How does an antibody grip a helix lined with carboxylates? This site on the quinol monooxygenase YgiN, from Microbacteriaceae, is rich in aspartate and glutamate, with a few nonpolar side chains alongside. Such charged groups are comfortable in water, and a binder that covers them has to make up for the water it displaces.

The target sequence: MAHAAIVEFRLDPARLDEAESVFDEMLETTRAFEGCERLDWFVDRDDPACWTLYEEWSSWEAEQAYRDYRSSEGAVPALGALLAGPPRLVRLESVRR

The starting antibody Fv: VH: QVQLQESGPGLVKPSETLSLTCTVSGFSVSHRIWHWVRQAPGKGLEWLGVIGSRGKTHYNTPFTSRLTISVDTSKNQFSLKLSSVTAADTAVYYCARSRDFVFIHWGQGTLVTVSS VL: EIVLTQSPDFQSVTPKEKVTITCRASQSVEFGLHWYQQKPDQSPKLLIKHASTLESGIPSRFSGSGSGTDFTLTINSLEAEDAATYYCQQYYGVPVTFGQGTKLEIK

Computed backbone of the complex, before any changes:
Amino acid sequence: MAHAAIVEFRLDPARLDEAESVFDEMLETTRAFEGCERLDWFVDRDDPACWTLYEEWSSWEAEQAYRDYRSSEGAVPALGALLAGPPRLVRLESVRR
Amino acid sequence: QVQLQESGPGLVKPSETLSLTCTVSGFSVSHRIWHWVRQAPGKGLEWLGVIGSRGKTHYNTPFTSRLTISVDTSKNQFSLKLSSVTAADTAVYYCARSRDFVFIHWGQGTLVTVSS
Amino acid sequence: EIVLTQSPDFQSVTPKEKVTITCRASQSVEFGLHWYQQKPDQSPKLLIKHASTLESGIPSRFSGSGSGTDFTLTINSLEAEDAATYYCQQYYGVPVTFGQGTKLEIK
């Protein structure tokens, strides 16, 4: 039923306040994007520079359309400057029935 | 459908506090990103500050000691207080909403004159 | 602080002409440059976002280009209603900044 994904970010620890502003701007659009059913924003309890988004999409086509948007006209240039390394995208599949 | 409307006194005396309110209609003030921008007569646009979806504020450097931006969810409003005003603070004040780093909604603007 | 410098400050233009306005950033903002139109006694109106994306409802005679530090707003075949002041804006870094504005008047 749920098409779930996790995106993990490693941020520059000296610029976390800037990163919060950037995520505010970016995630409002994500929550409103066609097919986005859930978006949760977490910070690693042991590492304030590691942020995780948990996403649920109505379909993998909607999730792919969102990634395509962020790779083109929806790119977030300010985000790249705040990363200490590439984000990790994990698309999830349930192991239980 | 979304409308922003600034309100507050149009005349403020020097050294006093300028106080404005932005009333949001058509959707909730909660969990959005709100800004104040001003424009002195005949001049360009000057960003004052922002309050983010979780209530965190950032103010433009000249205003860090004088500016307060806050949200009142019960009234569906956000507000500006600028203390210790001078004639240099005379301007049209706009409230605005940002999304994806652009200002997508603007209020009509309200002129505030600082004069004795 | 990222300073945006527009050129020209003022231009007197004739309808149907092609008009070009530039914005130069003091450091790279990648594609994070946006354009607004402000008519007299009105609030600003978003025209172009993220350097080149036309906002919904904006006439196709408006276009934007550029990346990094050098950006251009183009009006192909100017209309009389385009007499206004135009601002570029960045929110790549805080504080948010605007260019000083470019005023277009109709001859």
């Amino acid at each position: 039923m749920a098409h779930a994904a996790i995106v993990e970010f490693r941020l520059d620890p000296a610029r976390l306040d800037e990163a919060e502003s950037v995520f505010d701007e970016m995630l409002e659009t994500t929550r409103a994007f066609e097919g986005c059913e859930r978006l949760d924003w977490f910070v690693d309890r042991d590492d304030p520079a590691c942020w995780t988004l948990y996403e649920e999409w109505s379909s993998w086509e909607a999730e792919q359309a969102y990634r395509d948007y962020r790779s083109s006209e929806g790119a977030v240039p300010a985000l790249g400057a705040l990363l200490a390394g590439p984000p990790r995208l994990v698309r999830l599949e349930s192991v239980r029935r | 459908q979304v409308q922003l409307q600034e309100s507050g006194p149009g005349l403020v005396k020097p050294s006093e506090t300028l106080s404005l309110t932005c009333t949001v209609s058509g959707f909730s003030v909660s969990h959005r990103i709100w800004h104040w921008v001003r424009q002195a007569p005949g001049k360009g646009l000057e960003w004052l500050g922002v309050i983010g979806s979780r209530g965190k504020t950032h103010y433009n450097t000249p205003f860090t000691s004088r500016l307060t931006i806050s949200v009142d969810t019960s009234k569906n409003q956000f507000s500006l207080k600028l203390s210790s005003v001078t004639a240099a603070d005379t301007a049209v004040y706009y409230c605005a909403r940002s999304r994806d780093f652009v200002f997508i909604h603007w209020g009509q603007g309200t002129l505030v004159t600082v004069s004795s | 602080e990222i300073v945006l410098t527009q050129s020209p400050d003022f231009q007197s233009v004739t309808p149907k002409e092609k008009v070009t306005i530039t914005c130069r950033a003091s450091q790279s903002v990648e594609f994070g440059l946006h354009w607004y139109q402000q008519k007299p006694d009105q609030s600003p109106k978003l025209l172009i976002k993220h350097a080149s994306t036309l906002e919904s409802g904006i006439p196709s005679r408006f276009s934007g280009s550029g990346s990094g530090t050098d950006f251009t707003l183009t009006i192909n075949s100017l209309e009389a209603e385009d007499a206004a002041t135009y601002y570029c804006q960045q929110y790549y870094g805080v504080p948010v900044t605007f260019g000083q504005g470019t005023k277009l008047e109709i001859k």

Every structure and outcome here is computed rather than measured in the lab. Binder residues carry H: or L: for the heavy or light chain, target residues have no prefix, and numbering is sequential along each chain.

In the starting model, the heavy chain's CDR-H2 loop meets D17, E20, S21 and D24, while CDR-H1 lies against D24, E25 and E28. CDR-H3 also engages E25 and E28 and reaches on to Y69, R70 and V76, with the light chain beside it at P77 and A78. Each design is built on the best so far, the incumbent, and compared with it.

Once H:I33E and H:K56Y are introduced, the predicted interaction weakens sharply. In the incumbent, H:I33 rests against D24 and E25, and H:K56 forms a salt bridge with D17. The variant cannot be placed reliably, so its contacts are unknown. Putting a carboxylate beside acidic residues and removing a charge partner from D17 are both plausible costs, and the pair is discarded.

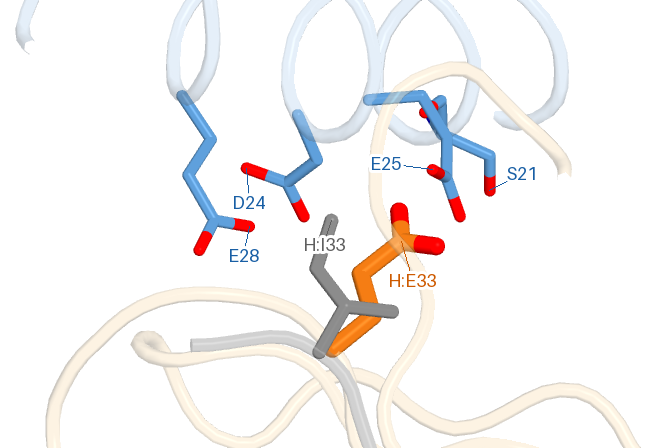
H:I33E, laid onto the earlier design's pose near S21, D24, E25 and E28, with the old side chain gray, the new one orange and target residues blue. Dashes in these pictures mark polar contacts in a single prediction; the text goes by what most predictions agree on, which may be fewer bonds.

The binder bearing H:G52K and H:S53T is predicted to perform like the incumbent. Where H:G52 only grazes D24, the lysine lies against S21 and hydrogen bonds to it. H:T53 still hydrogen bonds to D24 but lacks the serine's backbone bond. Gains and losses may cancel, and neither edit is kept.

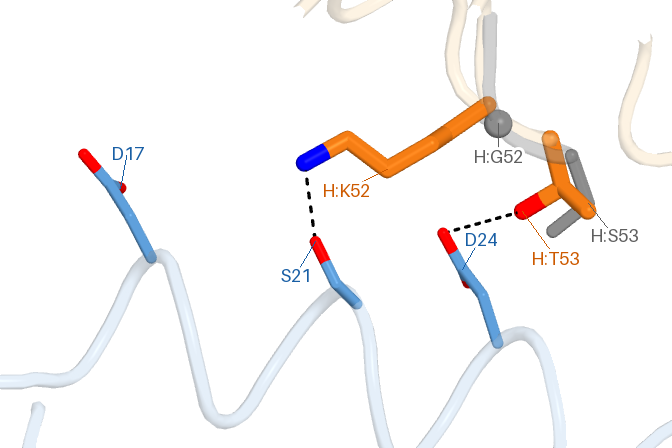
H:G52K and H:S53T beside D17, S21 and D24.

With H:H58G, the modelled binder appears to hold the target about as tightly. The histidine's hydrogen bond to S21 disappears, as does the contact of L:Y92 with A78. Neither seems to bear much load, and the incumbent stays.

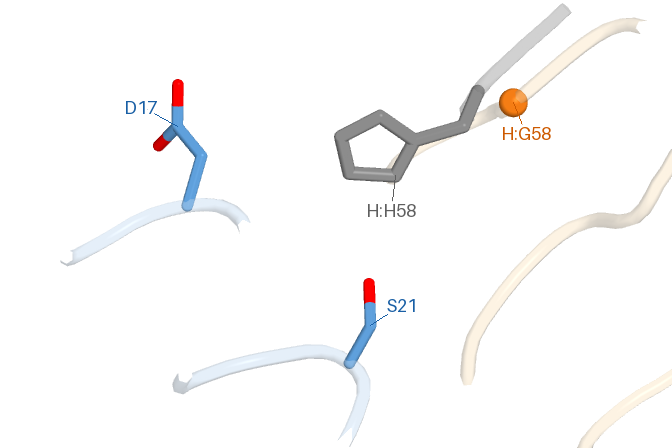
H:H58G near D17 and S21.

The H:H31G and L:F31S variant is expected to be better able to bind. The contacts do not explain why: H:31 has no stable contact with the target before or after, and L:31 only brushes P77 either way. Trimming bulky rings might let the loops settle more comfortably, though the edits are not tested apart. Both carry forward.

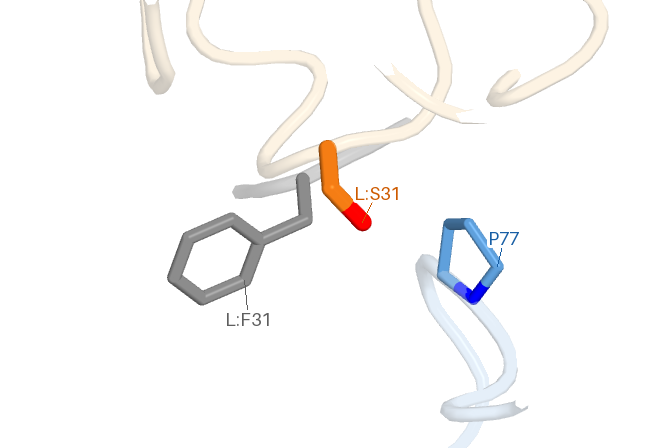
L:F31S next to P77.

Once H:R99G and L:S52T are introduced, the computed interaction persists essentially unaltered. H:R99 leans on E28, whereas the glycine makes a backbone hydrogen bond to E25, perhaps an even trade. Neither serine nor threonine at L:52 engages the target consistently. The edits are set aside.

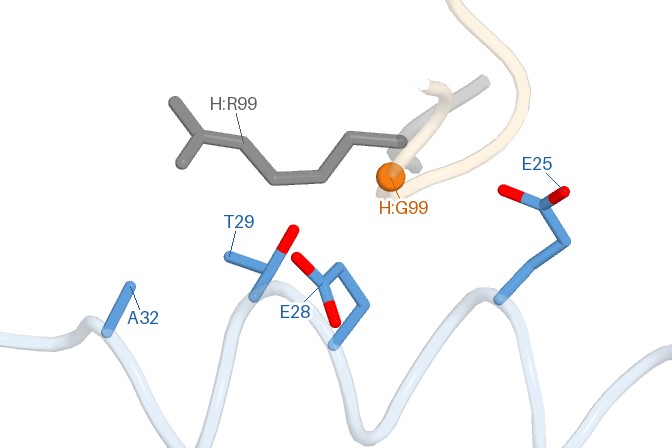
H:R99G with E25, E28, T29 and A32.

The binder bearing H:I33K and H:R97K outperforms the incumbent in the prediction. H:K33 keeps the isoleucine's packing against D24 and E25 and adds a salt bridge to E25, while H:K97 preserves the arginine's bridge to E28. Lysine suits such a spot, with a hydrocarbon stem for packing and a charged tip for the carboxylate, although the gain belongs to the pair. Both edits are kept, even though H:K56 loses a bridge to E20, H:H58 its bond to S21 and L:Y91 its packing against E25.

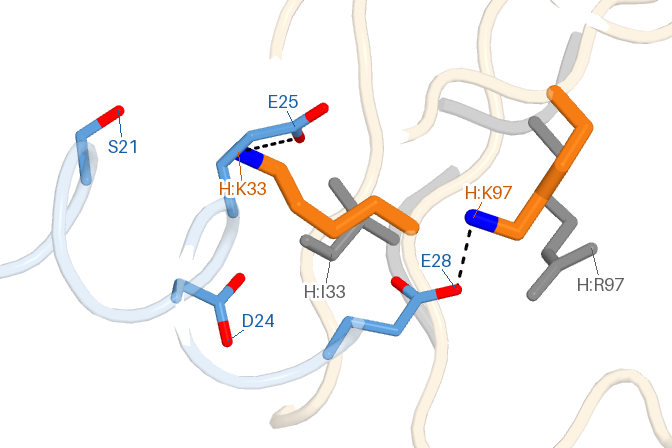
H:I33K and H:R97K facing S21, D24, E25 and E28.

With H:S53H, the binder is predicted to bind less tightly. The serine hydrogen bonds to D24 through backbone and side chain, while the histidine merely rests against it. H:K56 regains its bridge to E20, evidently without making up the difference. The larger ring may fit poorly this close to the helix, and the serine stays.

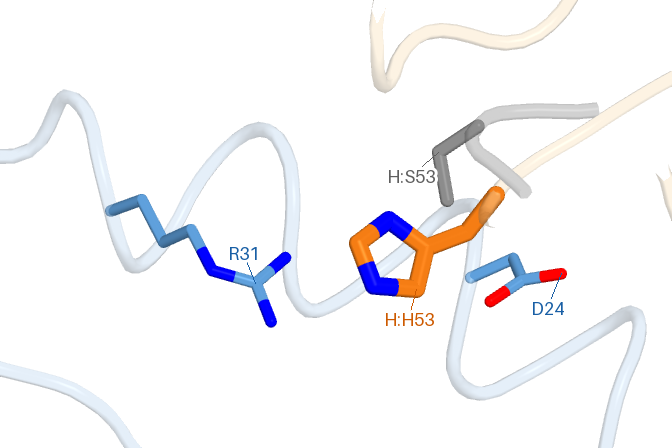
H:S53H with D24 and R31.

The H:D100G and H:F101W variant is expected to leave the binder far less able to bind. In the incumbent, H:D100 bridges to R70 and hydrogen bonds to T29 and Y69, H:F101 nestles against V22, E25 and V76, and the backbone of each bonds to E25. The variant has no trustworthy bound arrangement. Glycine strips away the polar side chain and loosens the loop, while tryptophan may be too bulky, so either could be responsible. Both are dropped.

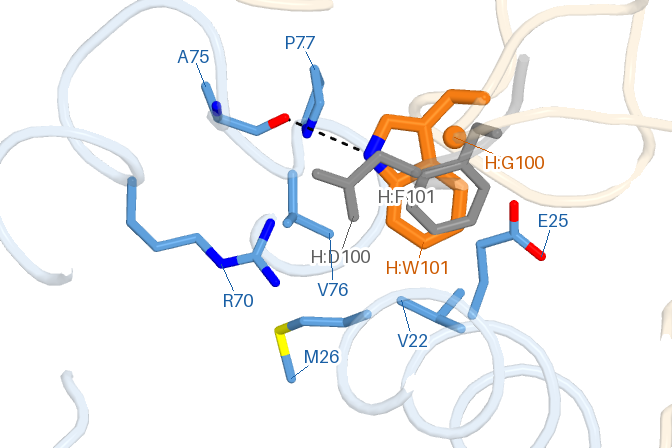
H:D100G and H:F101W among V22, E25, M26, R70, V76 and P77.

Once L:V94N is introduced, the predicted interaction strengthens. The valine in CDR-L3 hardly reaches S21, but the asparagine hydrogen bonds to it, and elsewhere H:D100 settles against Y69. An amide can pair with a serine hydroxyl as a hydrocarbon cannot, which probably accounts for the gain. This design becomes the incumbent.

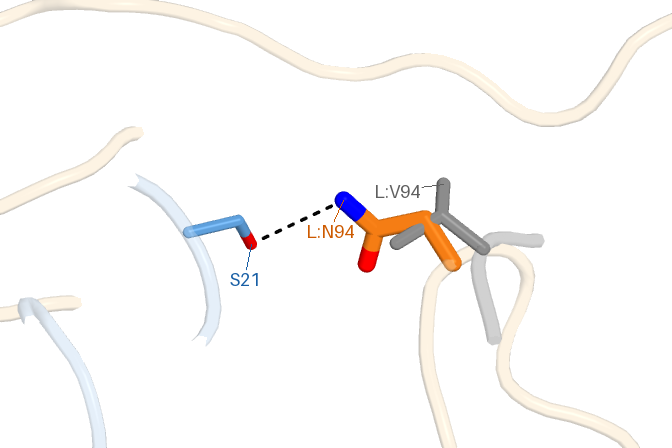
L:V94N beside S21.

The binder bearing H:K33I and L:Y91K is computed to underperform the incumbent. Isoleucine still packs against D24 and E25 but gives up the E25 salt bridge and hydrogen bonds to S21 and E28. L:K91 bridges to E25, which the tyrosine only skims, while L:N94 loses its bond to S21. Supplying the charge from the light chain seems a poor substitute, perhaps because it disturbs CDR-L3, and the incumbent stands.

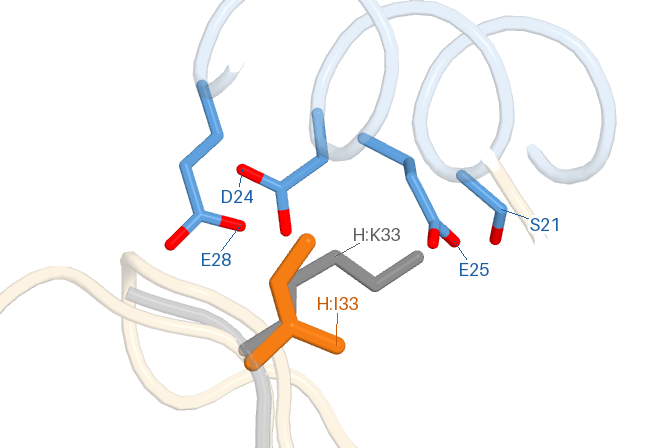
H:K33I against S21, D24, E25 and E28.

With H:D100Q and H:F101W, the modelled binder appears to bind far less tightly. The incumbent's polar network around T29, Y69 and R70 and its ring packing against V22, V76 and P77 give way to a complex too uncertain to read. Glutamine is polar, but longer than aspartate and uncharged. Since tryptophan again comes along, the lost charge and the added bulk cannot be told apart. Neither edit is kept.

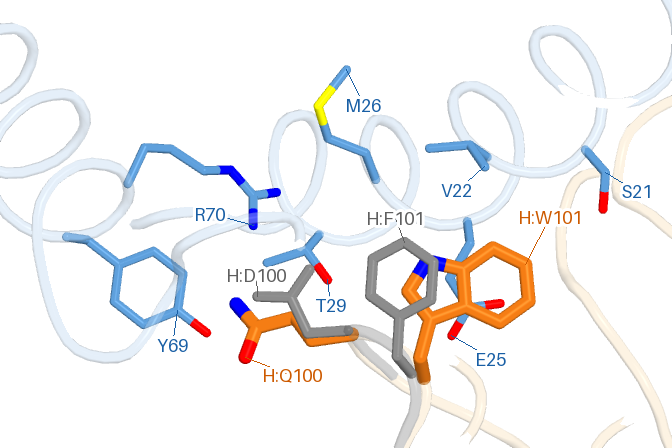
H:D100Q and H:F101W, laid onto the earlier design's pose near V22, E25, T29, Y69 and R70.

The H:R32K variant is predicted to be just as able to bind. Arginine and lysine both lie against E28, so this CDR-H1 position seems content with either long, positive side chain. The incumbent keeps its arginine.

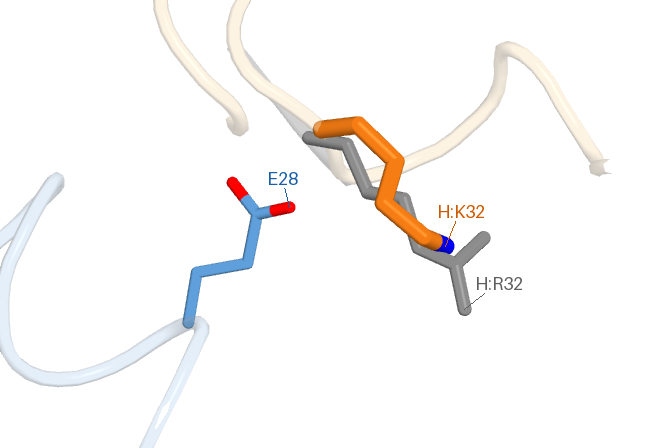
H:R32K next to E28.

Once H:K33R and H:F101Y are introduced, the computed interaction stays much the same. The arginine bridges to D24 as well as E25. The tyrosine retains the phenylalanine's packing, extends it to M26 and hydrogen bonds to the backbone of V22 and M26, while L:E30 slips off P77. The added polar contacts may only repay the cost of taking those groups out of water, and the pair is not adopted.

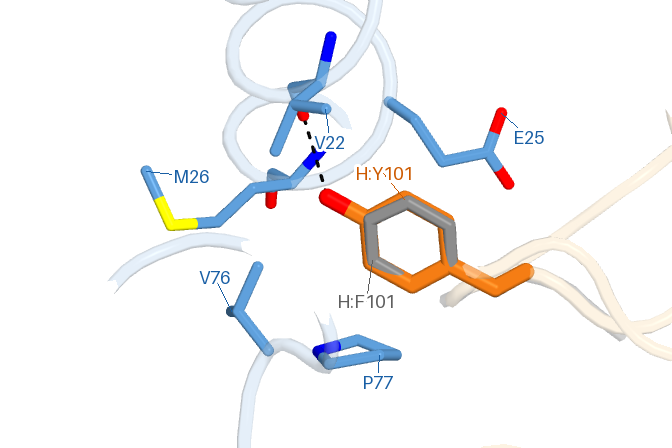
H:F101Y among V22, E25, M26, V76 and P77.

The binder bearing H:K33I and H:R99E performs like the incumbent in the prediction. Isoleucine trades the lysine's polar bonds for packing alone, against D24, E25 and E28, and H:H58 recovers its bond to S21. H:99 only skirts E25 and T29 with either charge. The incumbent stays, but the H:K33 salt bridge looks dispensable in this setting, which cautions against blaming H:K33I alone for its showing alongside L:Y91K.

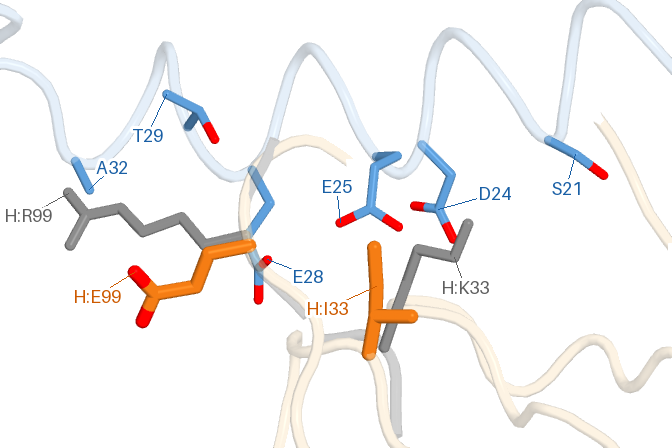
H:K33I and H:R99E with S21, D24, E25, E28 and T29.

With H:R32K and H:S53P, the binder is expected to bind about as tightly. H:K32 rests on E28 as the arginine does. Proline replaces the serine's hydrogen bonds to D24 with packing, and H:R54 leaves W41, while H:K33 gains a bond to S21 and H:K56 a bridge to E20. Because those D24 bonds can go without a clear penalty, histidine's trouble at H:53 more likely comes from size or shape. The incumbent is unchanged.

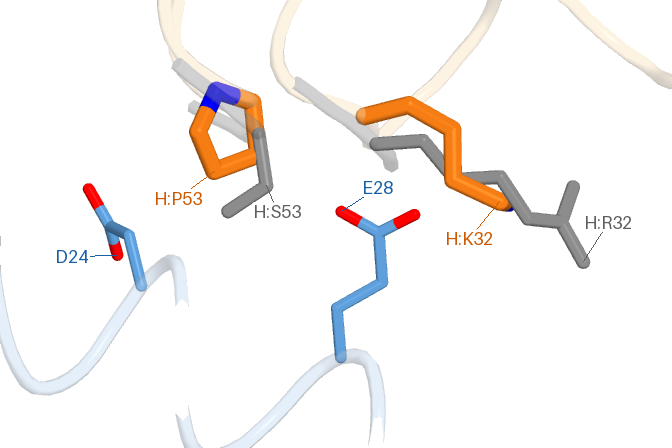
H:S53P and H:R32K beside D24 and E28.

The H:R99A and L:Y91F variant is predicted to leave binding about where it is. Alanine, like arginine, makes only glancing contact with E25 and T29. The phenylalanine sits more fully against E25 than the tyrosine does, and H:K33 exchanges its bond to the S21 backbone for a bridge to D24. Neither the arginine side chain nor the tyrosine hydroxyl seems essential, but the edits are not carried forward.

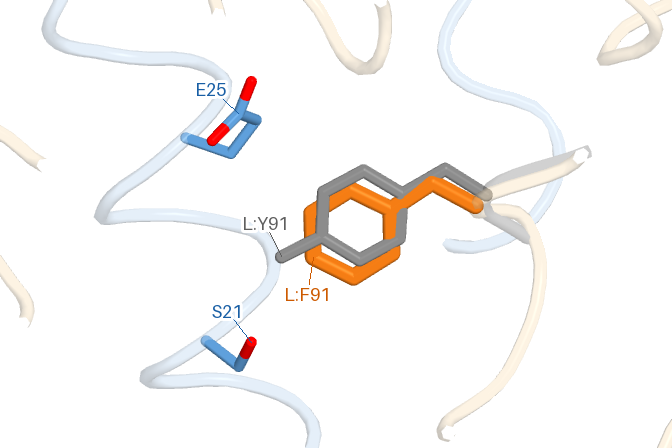
L:Y91F near S21 and E25.

Once H:K56R and H:S98Y are introduced, the modelled interaction weakens greatly. H:R56 keeps the salt bridge to D17, but H:Y98 presses against E25 where the serine hydrogen bonds to it. Contacts shift widely: H:R32 gains a bridge to E28 and H:F101 reaches M26, while H:K33 lets go of E28, H:R54 of W41 and L:N94 of S21. A large ring crowding the middle of the interface is the likelier cause, though it is not tested alone. Both edits are rejected.

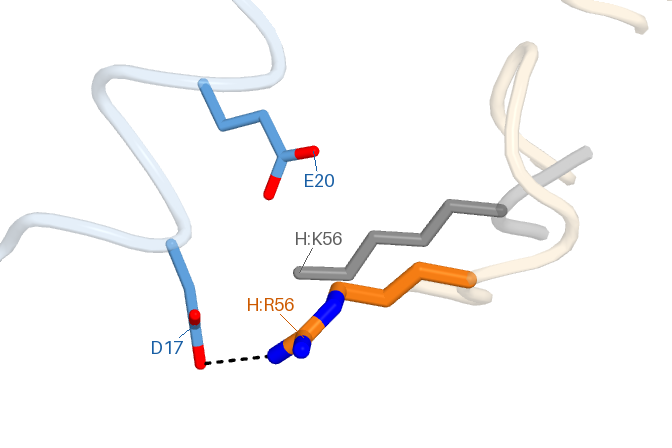
H:K56R with D17 and E20.

The binder bearing L:E30G is predicted to outperform the incumbent. The CDR-L1 glutamate lies against P77, whereas glycine scarcely meets it, and H:F101 gains packing against M26. Proline offers a carboxylate no partner, so removing that charge near an acidic target may help, as may the extra room. The edit is kept.

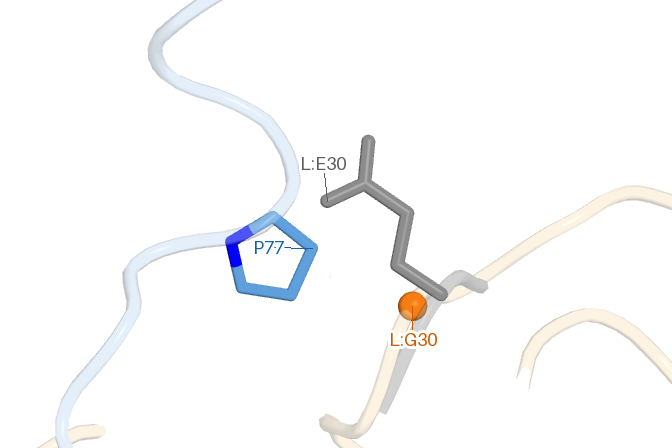
L:E30G next to P77.

That design is the best overall. It carries H:H31G, H:I33K, H:R97K, L:E30G, L:F31S and L:V94N, and is predicted to bind far better than the start, with a confidently modelled interface.

Its sequence: VH: QVQLQESGPGLVKPSETLSLTCTVSGFSVSGRKWHWVRQAPGKGLEWLGVIGSRGKTHYNTPFTSRLTISVDTSKNQFSLKLSSVTAADTAVYYCAKSRDFVFIHWGQGTLVTVSS VL: EIVLTQSPDFQSVTPKEKVTITCRASQSVGSGLHWYQQKPDQSPKLLIKHASTLESGIPSRFSGSGSGTDFTLTINSLEAEDAATYYCQQYYGNPVTFGQGTKLEIK

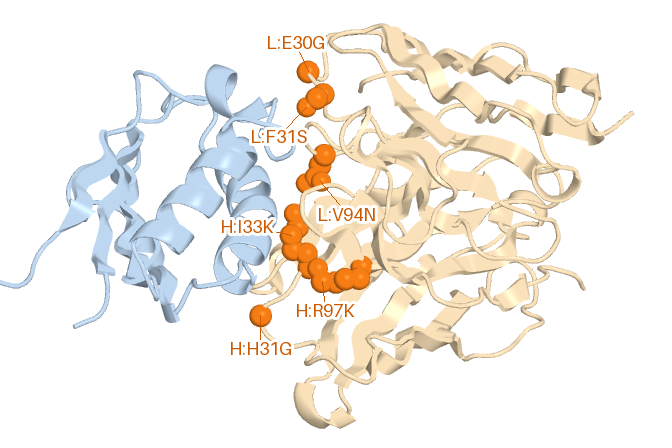
The whole final complex, with the target pale blue, the binder pale orange and the side chains that differ from the start as orange spheres.

What does this target want from a binder? The predictions favor a CDR-H3 fitted closely around E25: a small hydrogen bonding serine at H:98, an aspartate at H:100 to meet T29, Y69 and R70, and phenylalanine or tyrosine at H:101 against V22, M26 and V76. Designs with tyrosine at H:98, or with tryptophan at H:101 and the aspartate replaced, fare far worse, though each involves paired edits.

Along the acidic helix, the favored design presents positive side chains: H:K56 to D17, H:R54 to E20, H:K33 to E25 and H:K97 to E28. H:32 takes arginine or lysine. H:33 can accommodate arginine or even isoleucine in some combinations, but glutamate there is best avoided. H:53, facing D24, does better with a compact residue than with histidine, while H:58 and H:99 are forgiving.

On the light chain, L:H50 and L:T53 meet E73, and L:Y92 covers P77 and A78. Here the predictions favor asparagine at L:94 to bond with S21, an aromatic ring over lysine at L:91, and small, uncharged residues at L:30 and L:31 beside P77.